A histidine on a short loop, with lysine- and arginine-rich helices on either side, is the landmark of this binding site. It belongs to our target, the small ribosomal subunit protein bS20c of flowering plants (Mesangiospermae).

The target sequence is: MRVIERPTRRSVVCEAAPNKKPDSAAKRARQAEKRRIYHKAHKSEIKTRMKKVMEALDVLKKKSDAQAEEILPIEKLIAEAYSTIDKAVKVRTLHRNTGAHRKSRLARRKKAVEIHHGWYTPAASDITT

We start from this helical, 77-residue minibinder: GEEEEEEEEALIDRLVDMILALADAIAEEARRRGMSAEALRRKLTREIRELLGSPELYDKMADTIEDIIDDTLDEYQ

Folding the sequences together gives this model.
């Protein structure tokens, strides 16, 4: 004899007791609101960290006497943004493919600044000894 | 059960990749045409709805779609 694997249906909404019933709908609404606020704050943190990276890259791009080692502090900002994005993906605040797309955007913007200053030369074929 | 959840998750992953690619293509064309950011947002929303073909699927993915559209508009300038 085989036992049905699926749980039996439940009748949780039959009728309310006239005197008193726990306000479970209000509790569920409060918990849903807490989750919404958490996810929204996490997304806002990611945007703030990404904006910080973009602003730092823009300042560095516009600096005519920039030295290559000035990219290193910005690389630290990018690593912090990556960590925040990875955490958001882990807790399902952000879809993993959207997270990957944001990381790619940061990497592209950094590469563009390095190319702008000549610190990175993707087509360079002349290797000096 | 578990197999159905894995299949649905894989479908959602593929849809997100398609939406990301579609949004990038639409933004590239919008830049060539000189579209306003407002017009681009409307076009992104319409095209993504057409891609999904299901209001229920769109609503299920609404948070992710909003994130993609916002990212696309932020990059558009």
């Amino acid at each position: 004899m085989r036992v049905i694997e699926r749980p039996t249906r439940r009748s949780v909404v039959c009728e309310a007791a006239p005197n008193k019933k726990p306000d479970s709908a209000a509790k569920r609404a409060r918990q849903a609101e807490k989750r919404r606020i958490y996810h929204k704050a996490h997304k806002s943190e990611i945007k703030t960290r990404m904006k910080k990276v973009m602003e730092a890259l823009d300042v560095l791009k516009k600096k005519s006497d920039a030295q290559a080692e000035e990219i290193l502090p910005i690389e630290k900002l990018i690593a912090e943004a990556y960590s925040t994005i990875d955490k958001a993906v882990k807790v399902r605040t952000l879809h993993r493919n959207t997270g990957a797309h944001r990381k790619s955007r940061l990497a592209r913007r950094k590469k563009a600044v390095e190319i702008h200053h000549g610190w990175y030369t993707p087509a360079a074929s002349d290797i000096t000894t | 059960g578990e197999e159905e959840e894995e299949e649905e998750e894989a479908l959602i992953d593929r849809l997100v990749d398609m939406i990301l690619a579609l949004a990038d293509a639409i933004a590239e064309e919008a830049r060539r045409r000189g579209m306003s950011a407002e017009a681009l947002r409307r076009k992104l929303t319409r095209e993504i709805r057409e891609l999904l073909g299901s209001p229920e699927l769109y609503d299920k993915m609404a948070d992710t779609i909003e994130d993609i559209i916002d990212d696309t508009l932020d990059e558009y300038q």

Every structure and effect we discuss is a model's prediction, plausible but untested by experiment.

The landmark is target His95. From the binder's first helix, Asp13 and Val16 touch it, while Asp17, Leu20 and Asp24 follow the target along Asn97 and His101. From the third helix, Asp67, Asp71 and Glu75 form salt bridges with target Lys43, Arg102 and Arg108, respectively. Each step makes substitutions in the template, the best binder so far, and is judged against it.

We begin with Asp13Gln + Glu75Tyr, a large predicted loss. Asp13 was paired with target Arg96, and Glu75 with target Arg108. Both replacements are neutral, and the model can no longer place the binder reliably. Removing negative charge opposite a basic surface may be the cause, though we cannot separate the substitutions.

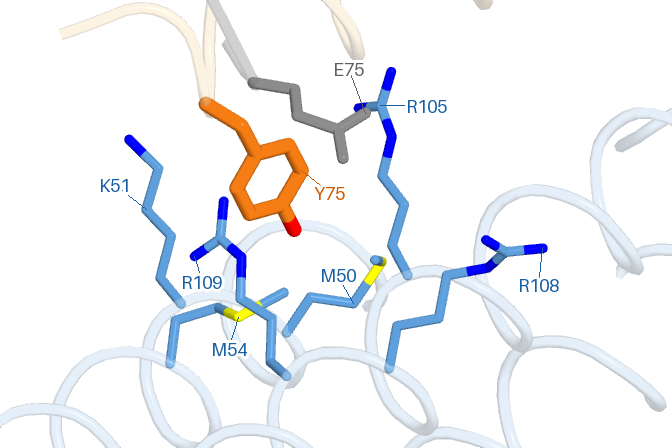
Glu75Tyr near target Arg105, Arg108 and Arg109, with the old side chain gray, the new one orange and target residues blue. Each close-up shows one of several predicted models, with close polar atoms joined by dashes; the text counts only contacts that most of the models share.

With Asp67Arg + Glu75Gln, predicted binding is much weaker. Position 67 now brings a positive charge toward its former partner, target Lys43, and position 75 loses the charge that paired with Arg108. No dependable binding mode emerges, so repulsion is only an inference.

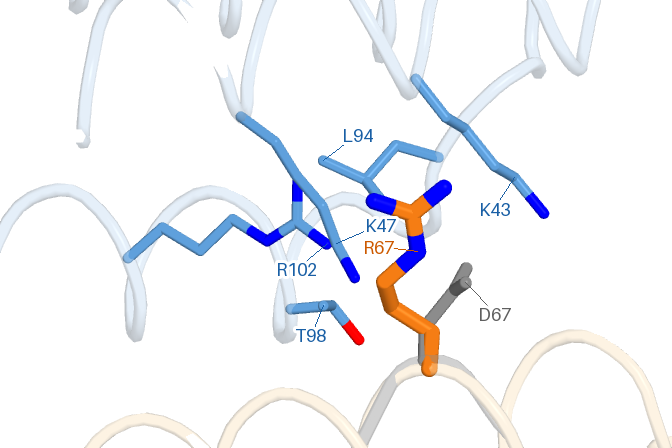
Asp67Arg overlaid on the template's pose, near target Lys43, Lys47 and Arg102.

Asp17His + Ile68Tyr is predicted to bind worse. Asp17 hydrogen-bonded to target Asn97, and Ile68 grazed target Thr98. The binder now sits differently, and neither new ring finds a lasting partner. Perhaps the larger side chains do not fit the original arrangement.

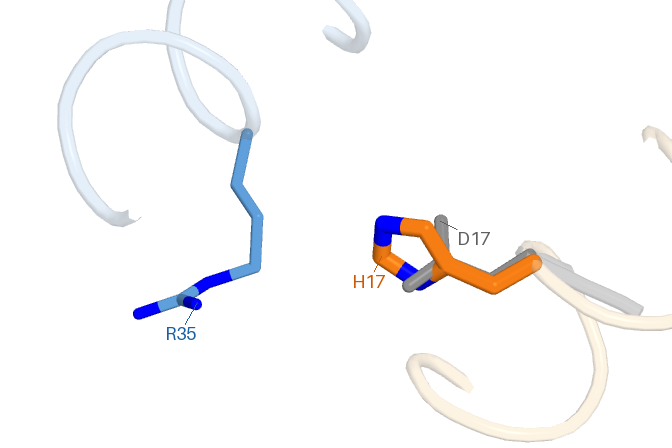
Asp17His beside target Arg35, with the earlier binder superimposed on the variant's pose.

Gly1Pro + Ala23Ser is expected to reduce affinity sharply. Neither original residue had a stable contact with the target, yet the binder's placement becomes uncertain. The contacts do not explain this, although serine does favor helices less than alanine.

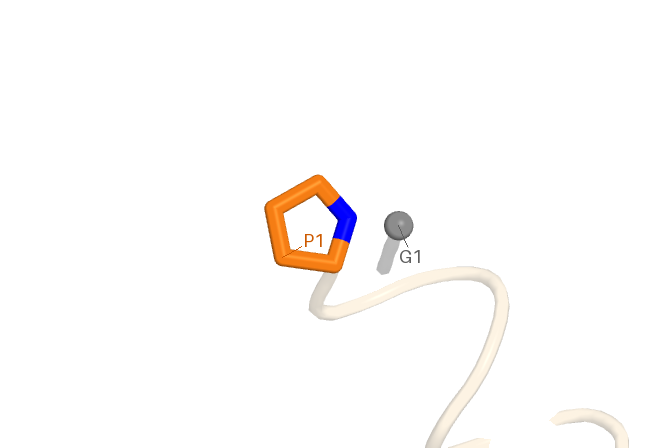
Gly1Pro overlaid on the template's pose, with no target residue close enough to show.

Next, Asp13Ser + Ala37Val gives a predicted loss. Asp13 engaged target His95, Arg96 and Asn97, whereas the serine holds none of them as the binder takes a different position. Residue 37, on the second helix, is off the interface before and after. Either substitution could contribute.

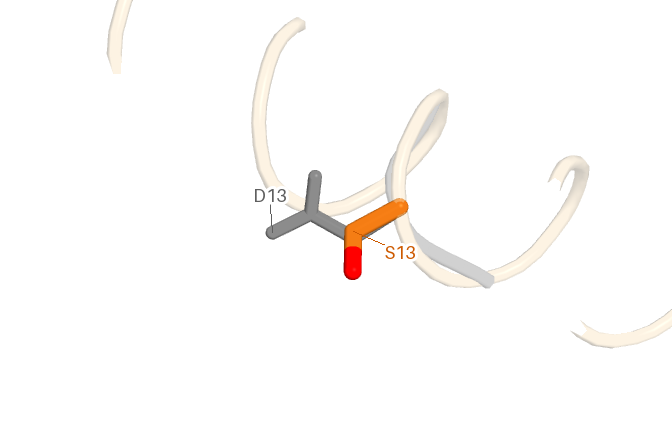
Asp13Ser, with the earlier binder superimposed on the variant's pose and no target residue nearby.

Val16Arg + Asp24Tyr is predicted to bind far more weakly. Val16 rested against target His95, and Asp24 hydrogen-bonded to target His101. The model finds no convincing complex. Both replacements are bulky, and the arginine adds positive charge near target Arg96, so crowding and repulsion are plausible.

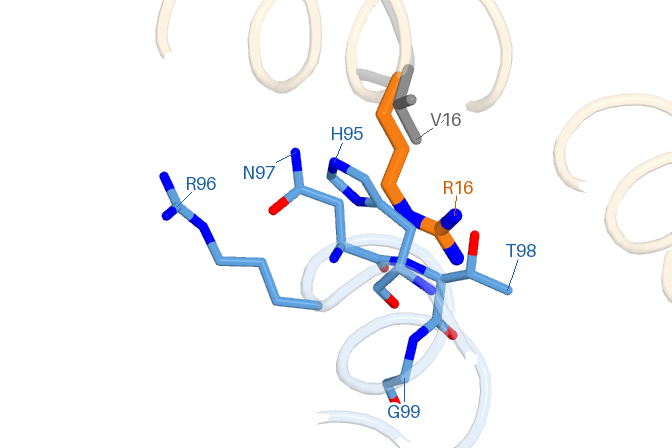
Val16Arg overlaid on the template's pose, near target His95, Arg96 and Asn97.

Asp63Phe + Asp74Glu brings a predicted gain and becomes the template. Asp63 only brushed target Lys43, but phenylalanine lies against His39, Lys43 and Thr93. Even a charged site offers rings and hydrocarbon stretches for an aromatic group to cover. Glu74 has no persistent contact here, where Asp74 skimmed target Lys47 and Arg105. Elsewhere, binder Leu20 and Ile68 settle against target Thr98, and Asp67 pairs with Arg102. The phenylalanine looks the likelier contributor, though it is not tested alone.

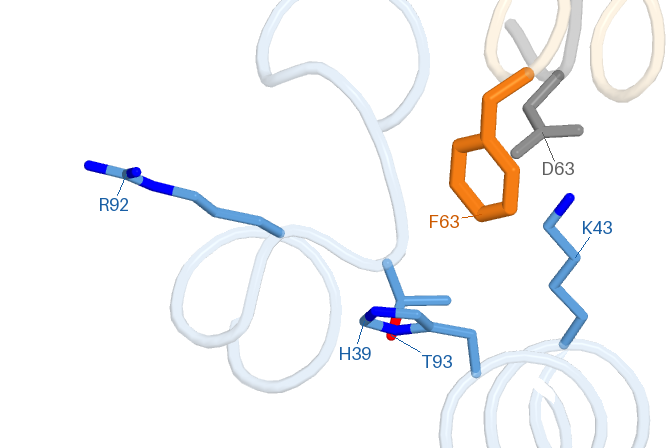
Asp63Phe among target His39, Lys43, Arg92 and Thr93.

For Asp13Ser + Phe63Asp, we see a large predicted loss. Ser13 keeps only a backbone hydrogen bond with target Asn97, and Asp63 again hardly reaches Lys43. The recently gained contacts with target Thr98 and Arg102 disappear. Binder Val16 picks up Asn97 and Asp70 pairs with Lys47, apparently without compensating. This fits the idea that the ring helps seat both helices.

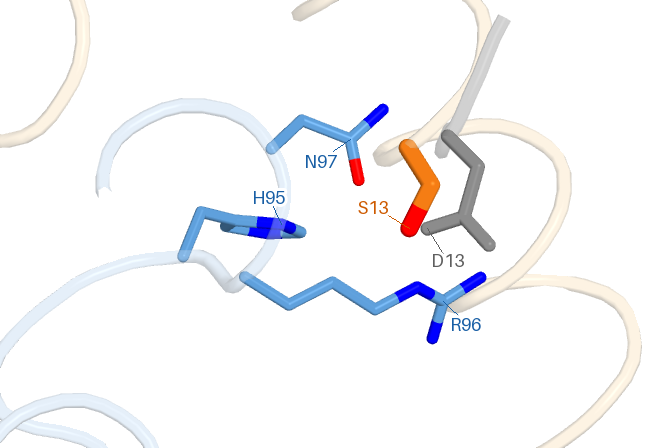
Asp13Ser beside target His95, Arg96 and Asn97.

Glu4Tyr + Asp13Ser is predicted to bind better, and we carry both substitutions forward. Ser13 gives up the contacts with target His95, trades the Arg96 salt bridge for a hydrogen bond, and keeps the backbone bond with Asn97. Binder Val16 gains packing against Asn97. Residue 4 has no lasting target contact in either form, so the gain is not readily explained. The same serine appeared in two losing pairs, which shows how much the accompanying substitution and background matter.

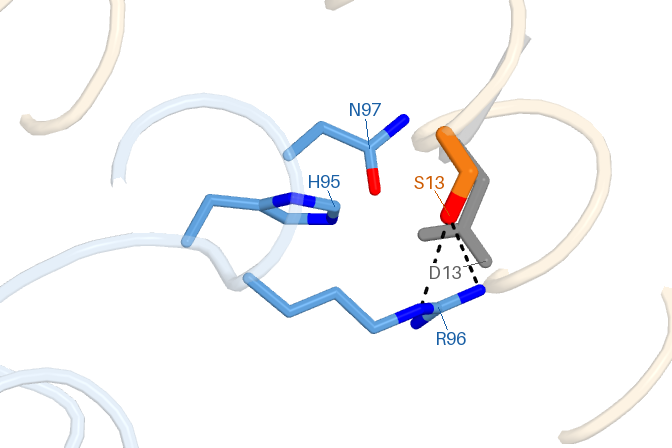
Asp13Ser with target residues His95, Arg96 and Asn97 around it.

Predicted binding is much weaker for Asp24Asn + Phe63Tyr. Asn24 still hydrogen-bonds to target His101, though without a charge. Tyr63 bonds to the backbone of target Thr93 but loses phenylalanine's packing against His39, Lys43 and Thr93. A new hydrogen bond may be poor payment for that packing, and the lost charge may also count.

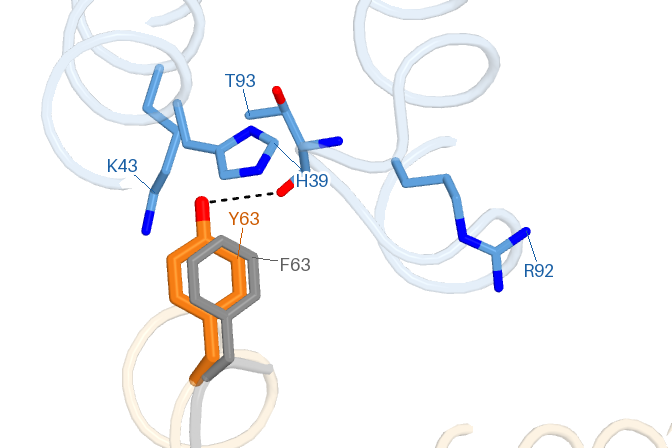
Phe63Tyr beside target His39, Lys43, Arg92 and Thr93.

Asp24Ser + Glu75Ile is expected to reduce affinity greatly. The short serine scarcely reaches target His101, losing the hydrogen bond. Isoleucine leans on target Arg105 but cannot replace the salt bridges that Glu75 makes with Arg105 and Arg109 in this template. Both positions seem to prefer an acid.

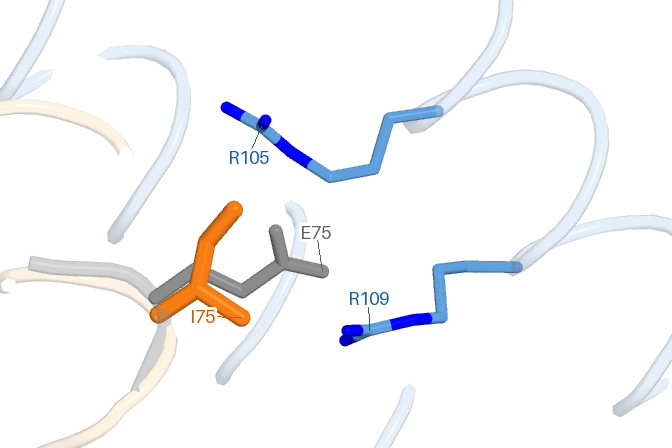
Glu75Ile next to target Arg105 and Arg109.

Ile68Val + Asp71Asn produces a large predicted loss. The smaller valine retains only a glancing contact with target Thr98. Asn71 still lies against target Arg102 and hydrogen-bonds to Arg105, but the salt bridges to both are gone. Binder Asp67 also loses its pairing with Lys43, despite new contacts from Phe63 to Lys43 and Asp67 to Leu94. Keeping the shape at position 71 without the charge may not be enough.

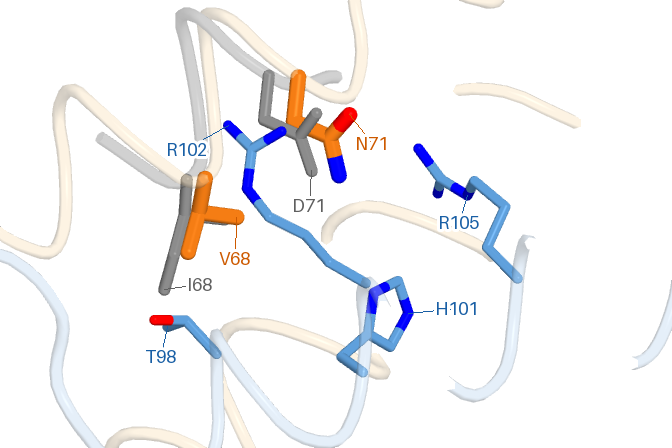
Asp71Asn and Ile68Val near target Thr98, His101, Arg102 and Arg105.

Asp67Phe + Glu74Arg is predicted to bind far worse. In the template, Asp67 pairs with target Lys43 and Arg102, and Glu74 now pairs with Lys47. The variant cannot be placed with any certainty. A bulky ring in a polar spot and a positive charge facing lysine are both reasonable suspects.

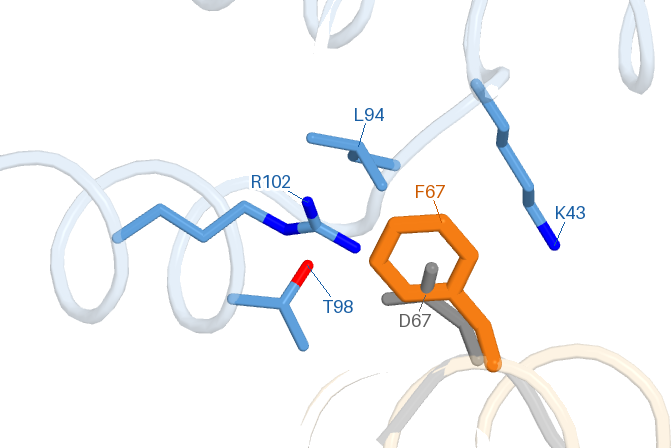
Asp67Phe overlaid on the template's pose, near target Lys43, Leu94, Thr98 and Arg102.

With Asp17Lys + Leu20Thr, predicted binding is again much weaker. Asp17 hydrogen-bonded to target Asn97, and Leu20 covered Asn97, Thr98 and His101. The binder shifts, and neither replacement holds the target. Lysine may be unwelcome on this basic surface, and threonine may be too short to fill leucine's place.

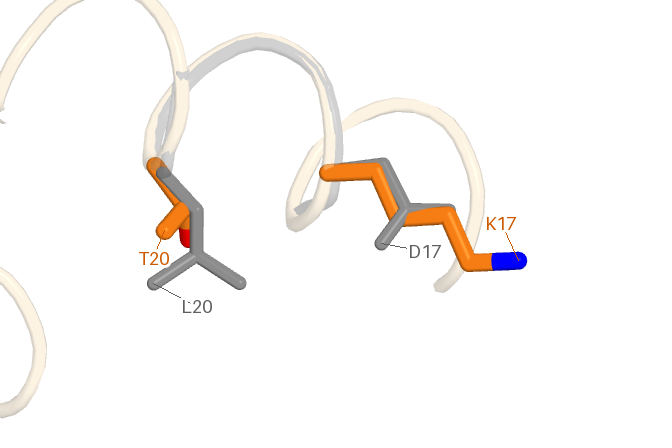
Leu20Thr and Asp17Lys, with the earlier binder superimposed on the variant's pose and no target residue nearby.

Glu9Asp + Val16Met leads to a large predicted loss. Glu9 reached target His95 and Arg96, while Val16 nestled against His95 and Asn97. No reliable arrangement is found for the variant. Aspartate keeps the charge but may fall short, and methionine, like arginine earlier, may be too long for position 16.

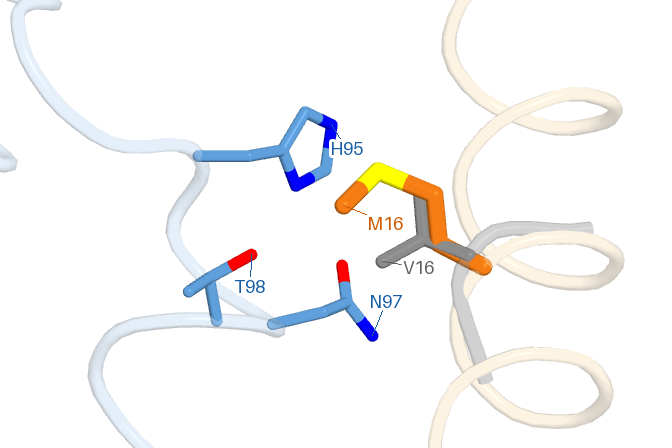
Val16Met beside target His95, Asn97 and Thr98.

Leu20His + Asp67Asn is predicted to bind more tightly and becomes the template. His20 gives up leucine's contact with target Asn97, but keeps the packing against Thr98 and His101 and adds a hydrogen bond to Thr98. Asn67 exchanges the salt bridges with target Lys43 and Arg102 for hydrogen bonds to Lys43 and the Thr93 backbone, and it touches Leu94. Binder Glu2 also joins the target loop, bonding backbone to backbone with Arg92. Small size and polarity may therefore matter more than charge at position 67, though the two substitutions share the credit.

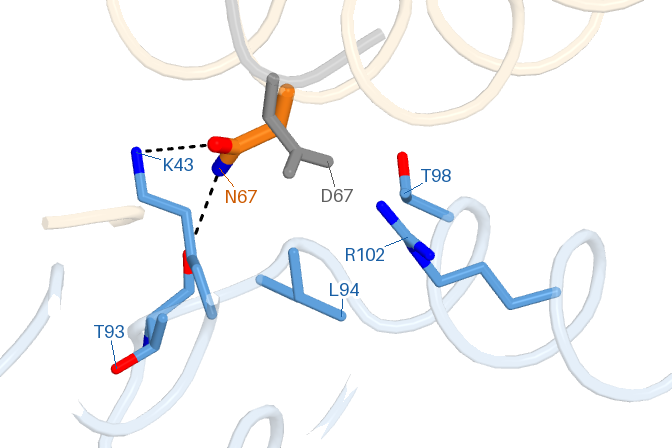
Asp67Asn among target Lys43, Thr93, Leu94, Thr98 and Arg102.

That variant is the best overall, carrying Glu4Tyr + Asp13Ser + Leu20His + Asp63Phe + Asp67Asn + Asp74Glu. It is predicted to bind far better than the starting design, and its interface is modelled with confidence.

Its sequence is: GEEYEEEEEALISRLVDMIHALADAIAEEARRRGMSAEALRRKLTREIRELLGSPELYDKMAFTIENIIDDTLEEYQ

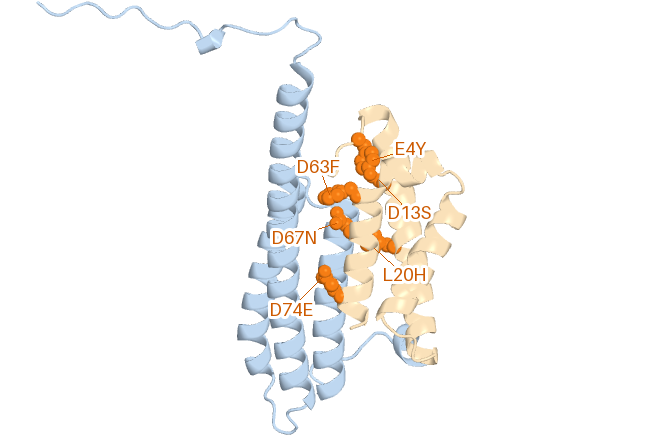
The final complex, with the target pale blue, the binder pale orange and the side chains that differ from the start as orange spheres.

So what does this target want? Bearing in mind that every step changed a pair of residues, the predictions favor acids at binder positions 71, 74 and 75, facing target Arg102, Arg105 and Arg109 and lying alongside Lys47. They favor phenylalanine at 63, against target His39 and Thr93, and a small polar residue at 67, with asparagine reaching Lys43 and the loop backbone.

On the first helix, they favor a long acid at 9 and a compact valine at 16 around target His95, with serine accepted at 13. Aspartates at 17 and 24 supply hydrogen bonds to target Asn97 and His101. Between them, position 20 suits a residue large enough to cover Thr98 and His101, such as histidine, which can also form a hydrogen bond.

The predictions argue against adding lysine or arginine to the binding face, neutralizing positions 24, 71 or 75, putting bulky residues at 16 or 67, and giving up the phenylalanine's packing. They favor an acidic surface with close packing and well-placed neutral hydrogen-bonding groups around the target's loop.